The target was UPF0235 protein DD725_08805, a bacterial protein.

Target sequence: MTNSNSSKSKLPFLTEGKDGIVLKLYIQPRASKNEIAGIHDNSALKIRLTSPPVDGAANSACIKFLAAILGIRKNQIEITVGQKSRVKLVQITGRLLEEVENSLLEYL

Starting binder sequence: EMRLTEDLEERFARAIRDGGSNKEVDELMEAFEKQIDRARESSPEARRLYERMLFNEVSEYMRAKSEARQ

Backbone model:
């Protein structure tokens, strides 16, 4: 357990940053259901959202979905980059990297 | 229009190198998204190329942020 907490995750879309876990996302809006859809381009967690691709709606749906998946509060999730992009960096606080890895691996 | 995409790529690299703010990176990403949207209407191959370029730049930004804590 100890050496596995180097700054690298076994998942390519996760890393541990200074202020928390950083997650790289690829968003596909207007989907038939909210779901984790695998790994996009071997580099990002692909997430389908039912929301339209309008600015705040997709971001709110993304945060709500991730909070539910990870079992954490919405205020522990912040989109730090990509507010208006299909590619987003998200910061997650209050969880260990391994915990986030294990939660997301259930869907991959 | 390829020259515009190459200009955005260079600006992205400079922002990454110089520790650019999340806001600056967001603006560059938005500019890339506009190029992707333009390409979507005329050339699926160009659209895929621009998406890959954007994705690569964000990946480099993520790596740089992770490493800059040294």
């Amino acid at each position: 357990m100890t050496n596995s907490n180097s700054s690298k995750s076994k998942l390519p879309f996760l890393t541990e940053g200074k202020d928390g876990i950083v997650l790289k996302l690829y968003i596909q809006p207007r989907a038939s259901k909210n779901e984790i859809a695998g790994i996009h381009d071997n580099s990002a967690l692909k997430i389908r959202l039912t929301s339209p691709p309008v600015d705040g709606a997709a971001n709110s749906a993304c945060i709500k979905f991730l909070a539910a998946i990870l079992g954490i509060r919405k205020n522990q999730i912040e989109i730090t980059v990509g507010q208006k992009s299909r590619v987003k960096l998200v910061q997650i606080t209050g969880r260990l990297l391994e915990e986030v890895e294990n939660s997301l691996l259930e869907y991959l | 229009e390829m020259r515009l995409t190459e200009d955005l790529e260079e600006r992205f690299a400079r922002a990454i190198r110089d520790g650019g703010s999340n806001k600056e990176v967001d603006e560059l990403m938005e500019a890339f998204e506009k190029q992707i949207d333009r390409a979507r209407e005329s050339s699926p191959e160009a659209r895929r190329l621009y998406e890959r370029m954007l994705f690569n730049e964000v990946s480099e930004y993520m790596r740089a942020k992770s490493e800059a804590r040294q």

All structures and outcomes here were computed, and none was checked by experiment.

The first mutant combined I36Q and R52K. Binder I36 had grazed target R86, and R52 had formed a salt bridge with target D41. The pair was predicted to make the binder less potent than the starting design, which remained the incumbent. No reliable pose emerged. Lysine keeps the charge but may pair less well with D41, though either change could have been responsible.

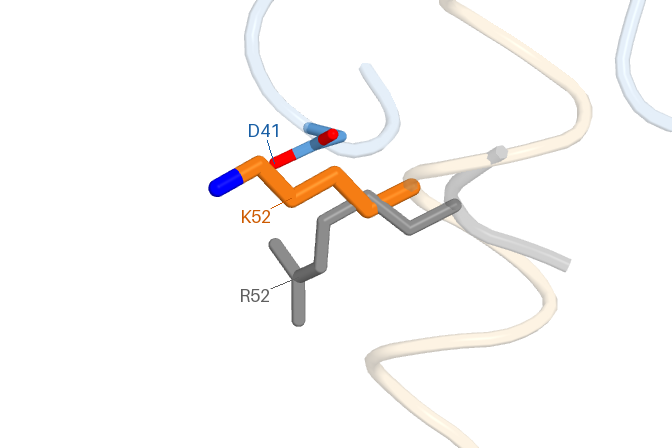
R52K beside target D41, with the old side chain gray, the new one orange and target residues blue. Here and below, any dashes link polar atoms that lie close in one sampled model; the text goes by what most predictions agree on, which may be fewer bonds.

Next came E33Q and S66A. On binder helix 2, E33 had hydrogen-bonded to target S85 and the R86 backbone and salt-bridged R86; on helix 3, S66 had brushed target T15 and E16. The modelled complex was far more stable, and this mutant became the incumbent. Q33 kept the hydrogen bonds without the salt bridge, while A66 remained peripheral. Binder E51 gained contact with target Y26, and V58 with target K24. A better-seated helix 3 may explain the gain, but neither change was tested alone.

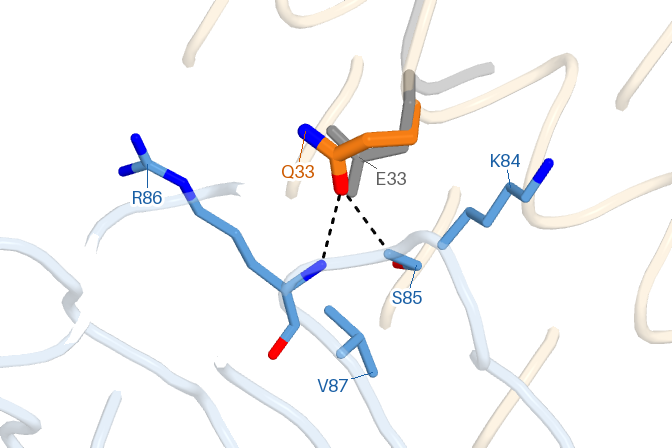
E33Q with target K84, S85, R86 and V87.

D26W and S59Q replaced two polar contacts. Binder D26 had rested against target V81 and Q83 and hydrogen-bonded to the G82 and Q83 backbone, while S59 had bonded to target K24. The mutant was expected to bind far less strongly and was dropped. Its pose was uncertain. Tryptophan cannot accept hydrogen bonds as aspartate does, and both larger side chains may have crowded the interface.

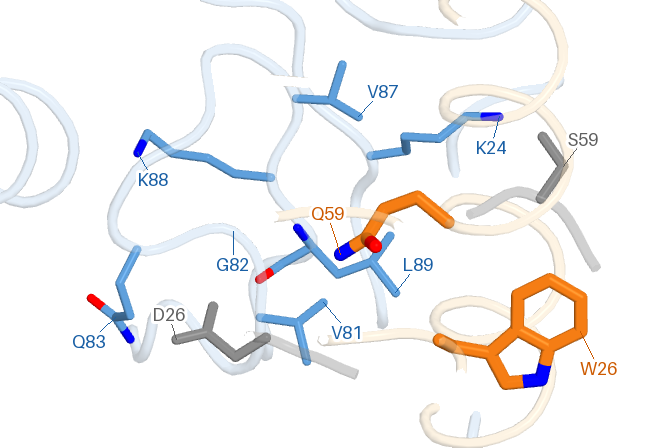
D26W and S59Q laid onto the incumbent's pose, near target K24, V81, G82 and Q83.

R69D reversed the charge of a binder residue lying against target K18. Predicted potency fell, and the incumbent stood. D69 still touched K18 but formed no salt bridge, and binder E51 lost target Y26. The local contacts did not explain the result.

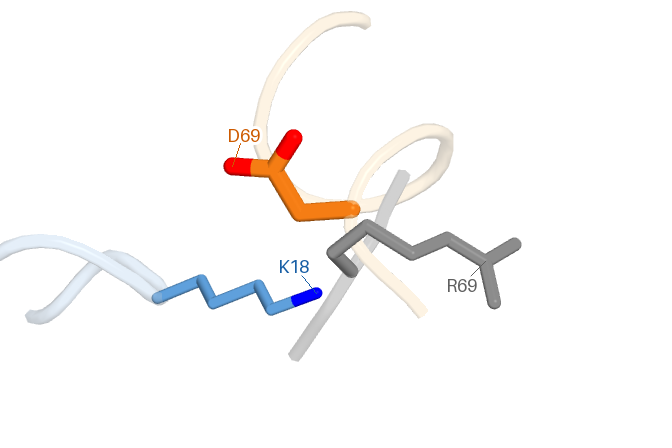
R69D beside target K18.

D26T and E30Y altered binder D26, which held target V81 to Q83, and E30, which salt-bridged target K84. The complex was computed to be less stable, so neither was kept. T26 still hydrogen-bonded to G82 and Q83 but lost its packing, and Y30 touched K84 without pairing charges. Either loss may have loosened the hold on this loop.

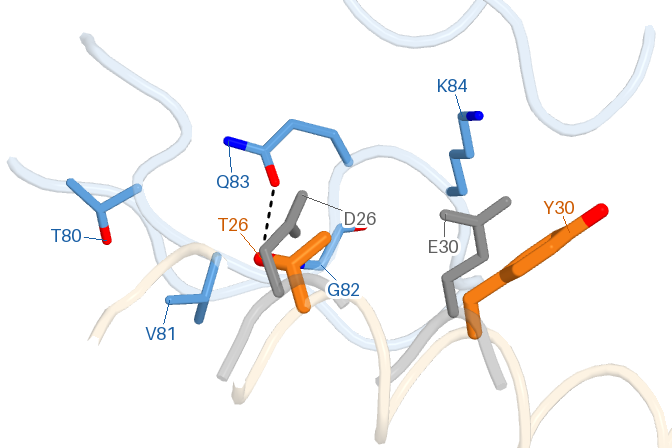
D26T and E30Y along target T80 to K84.

M29A was paired with R40Y. Binder M29 had covered target V81, G82, S85 and V87, and R40 had sat near the like charge of target R86. Predicted binding was much weaker, and the mutant was discarded. It could not be placed reliably. Removing methionine probably left a hydrophobic gap, although tyrosine may also have contributed.

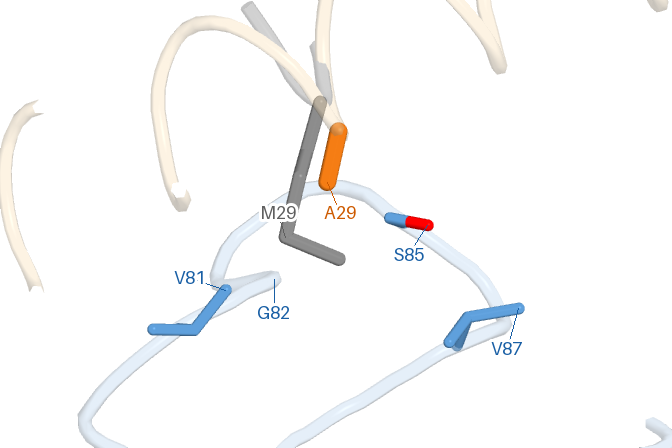
M29A with target V81, G82, S85 and V87.

E30R and V58S changed the binder's partner for target K84 and a valine nestled against target K24, V87 and L89. Together they were predicted to leave the binder far less potent, and the incumbent stayed. The model found no dependable pose. Arginine could repel K84, and serine would cover the hydrophobic strand residues poorly.

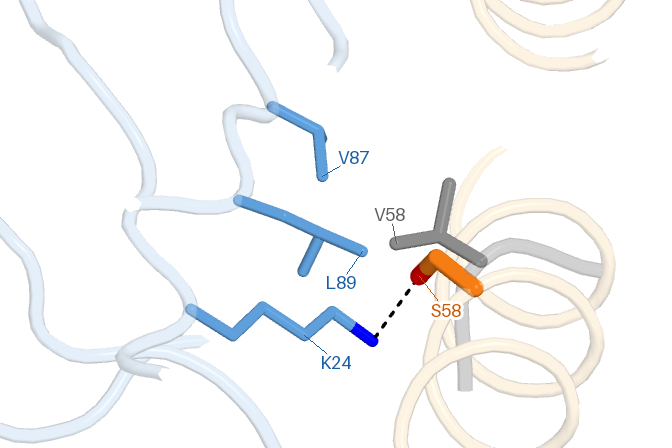
V58S with target K24, V87 and L89.

Q33D came with R52N. Binder Q33 had bonded to target S85 and the R86 backbone, and R52 had paired with target D41. The modelled complex was less stable, and both changes were set aside. D33 kept the hydrogen bonds and, like binder D37, formed a salt bridge with R86, whereas N52 only skimmed D41. Added charge pairing at R86 seemingly could not offset losing the D41 bridge, or was itself unhelpful.

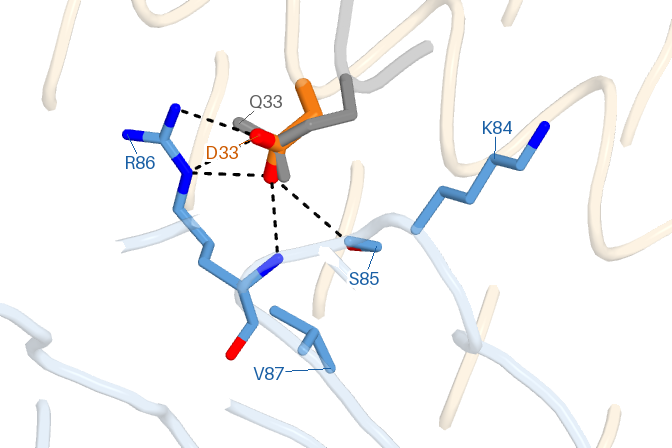
Q33D with target K84, S85, R86 and V87.

R40E, on its own, changed the binder arginine close to target R86. The mutant was expected to bind more strongly and became the incumbent. E40 made only glancing contact with R86, so the benefit likely came from relieving repulsion between positive charges.

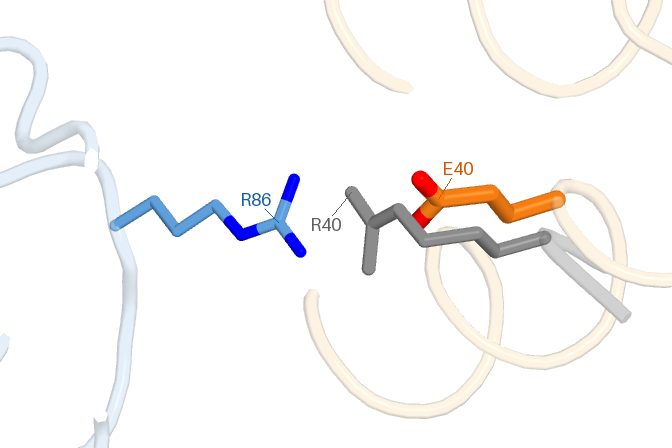
R40E beside target R86.

F55Y and S59G both lay on binder helix 3. F55 had packed against target Y26, H40, A44 and V87, and S59 had hydrogen-bonded to target K24. Predicted potency dropped sharply, and neither was retained. Y55 kept only A44 and V87, G59 lost the hydrogen bond, and binder R52 parted from target D41. The added hydroxyl may have fitted poorly, and glycine may have weakened the helix.

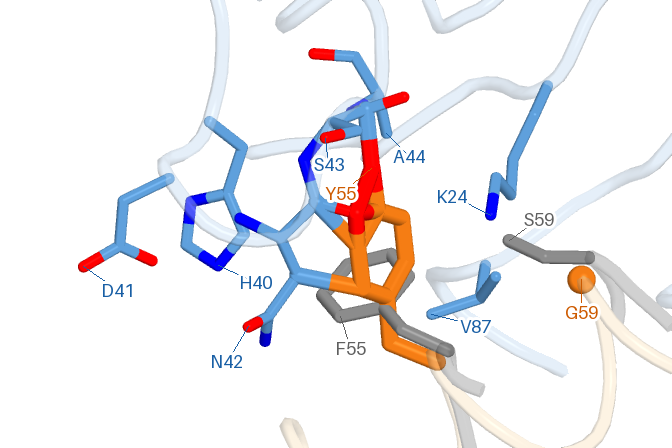
F55Y and S59G near target K24, H40, A44 and V87.

E40R and E57Q changed a binder glutamate at the fringe of target R86 and another with no lasting target contact. The complex was predicted to be less stable, leaving the incumbent in place. R40 again faced R86, Q57 stayed uninvolved, and the binder's contacts from E51 to target Y26 and from R52 to target D41 disappeared. Renewed repulsion was the likely cause, consistent with R40E alone.

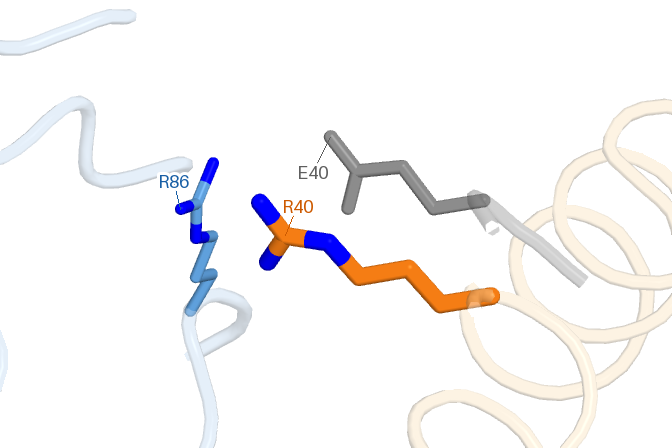
E40R beside target R86.

Y61W enlarged a binder ring resting on target V81 and L89. The mutant was expected to bind about as strongly and was not adopted. W61 touched both residues only lightly, suggesting that extra ring area offered nothing here.

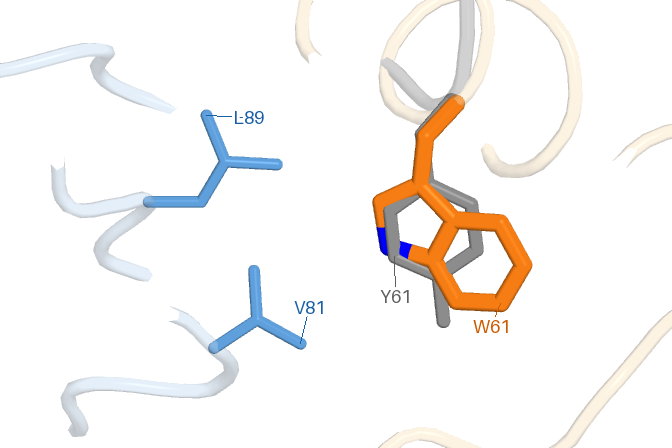
Y61W with target V81 and L89.

E51D shortened the binder glutamate that hydrogen-bonded to and lay against target Y26. It was predicted to make the binder far less potent and was rejected. D51 bonded to target H40 instead, and binder E30 lost its salt bridge to target K84. Aspartate was probably too short to hold Y26, and H40 seemed a poor substitute.

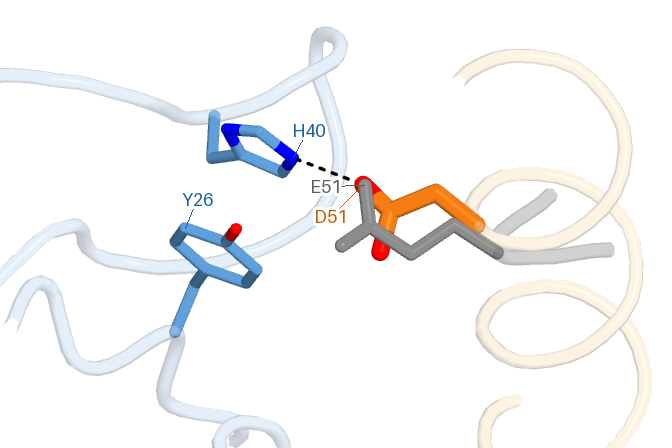
E51D with target Y26 and H40.

K65M replaced a binder lysine that just reached target K18. The computed complex was more stable, making this the incumbent. M65 lightly touched target G17, K18, V22 and L89. An uncharged, greasy side chain plausibly suited V22 and L89 while removing a positive charge near K18.

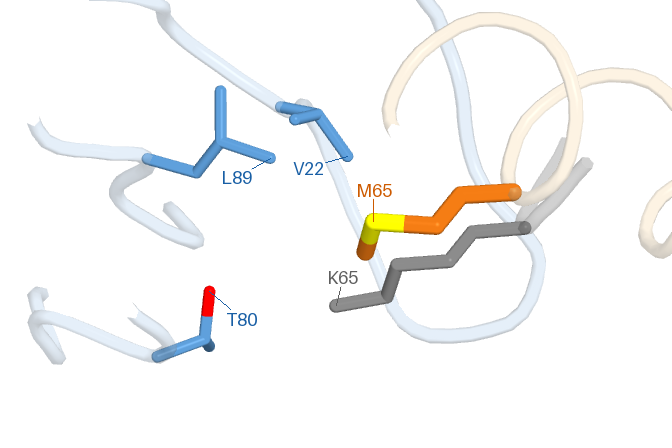
K65M with target V22, T80 and L89.

M62Q was combined with R69A. Binder M62 had contacted target F13, L14, T15, V22, K24 and L89; R69 by then lay along target E16 to K18, salt-bridging E16. Predicted binding was stronger, and both changes entered the incumbent. Q62 hydrogen-bonded to T15 and the backbone of F13 and V22 while still packing against T15, V22 and L89. A69 rested on G17 and K18. The amide may have satisfied exposed backbone groups as methionine could not, though its share of the gain was not isolated.

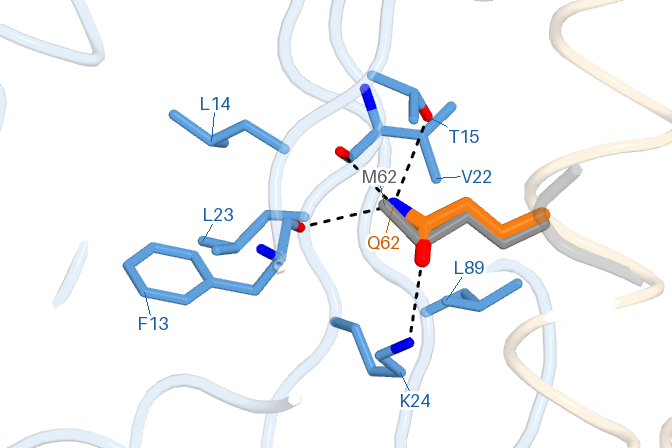
M62Q with target F13, T15, V22, K24 and L89.

E30D shortened the binder's salt-bridge partner for target K84. Predicted potency was about equal, and E30 was kept. D30 still touched K84 without the bridge, implying that this charge pair contributed little.

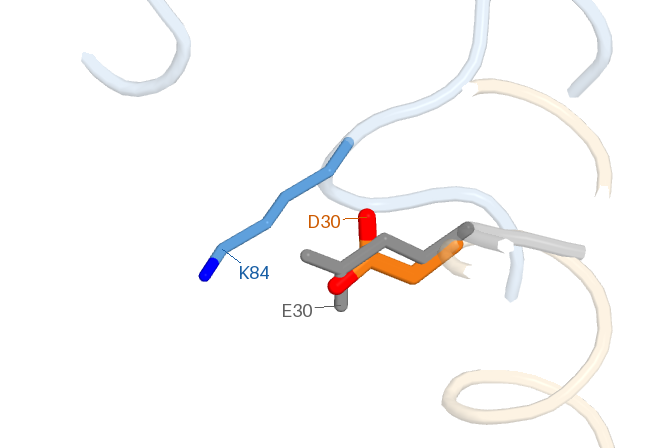
E30D beside target K84.

E30D was then joined by E51D, altering the binder glutamates that engaged target K84 and Y26. The modelled complex was far less stable, and the incumbent held. D30 again lacked the bridge, and D51 merely grazed Y26 and H40. Binder F55 also lost Y26, and L54 lost target V87. The single mutants pointed to E51D as the likely cause.

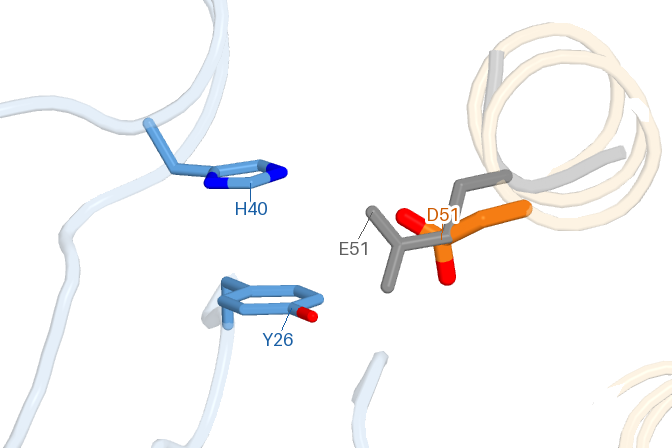
E51D with target Y26 and H40.

F32L accompanied E51D in another mutant. Binder F32 had made no persistent target contact, while E51 had bonded to target Y26. The mutant was expected to bind much less strongly and was not kept. L32 stayed out of the interface, D51 scarcely reached Y26, and binder Q62 lost its bond to the target V22 backbone. Shortening E51 again seemed sufficient explanation.

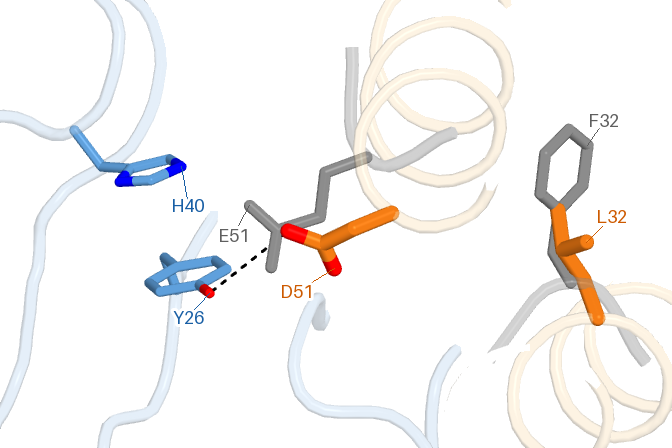
E51D and F32L, with target Y26 and H40.

The best design carried E33Q, R40E, M62Q, K65M, S66A and R69A. It had a confidently modelled interface and was predicted to bind far more strongly than the starting design.

Final binder sequence: EMRLTEDLEERFARAIRDGGSNKEVDELMEAFQKQIDRAEESSPEARRLYERMLFNEVSEYQRAMAEAAQ

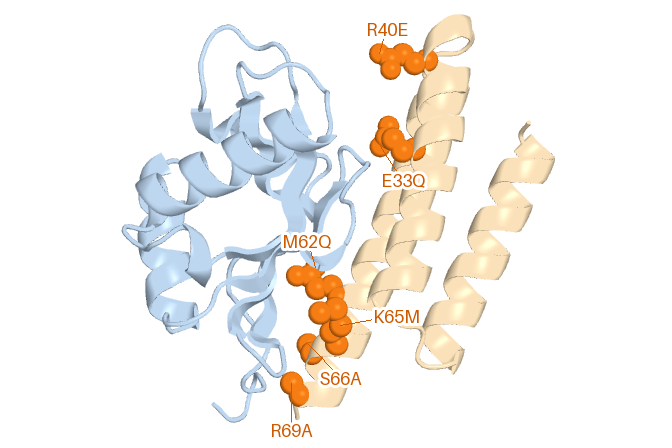
The final complex, with the target pale blue, the binder pale orange and side chains that differ from the start as orange spheres.

Overall, the predictions favored hydrophobic cover for target V22, V81, V87 and L89, supplied by binder M29, F55, V58, Y61 and M65, with polar contacts around it. The clearest requirement was glutamate at binder position 51, long enough to hydrogen-bond to target Y26. The favored design also used binder D26 and Q33 to bond to the target's G82 to R86 loop, S59 to reach target K24, and Q62 to engage target T15 and the nearby backbone. Small alanines fitted at binder positions 66 and 69, while position 30 tolerated either acid and position 61 either tyrosine or tryptophan.

The predictions argued against aspartate at binder positions 51 and 69, and against positive charge at positions 40 and 65, near target R86 and K18. On the weaker evidence of paired changes, they also disfavored shrinking binder M29 or V58, adding a hydroxyl to F55, or replacing D26, R52 or S59. Salt bridges alone were a poor guide, since both improved double mutants had given one up.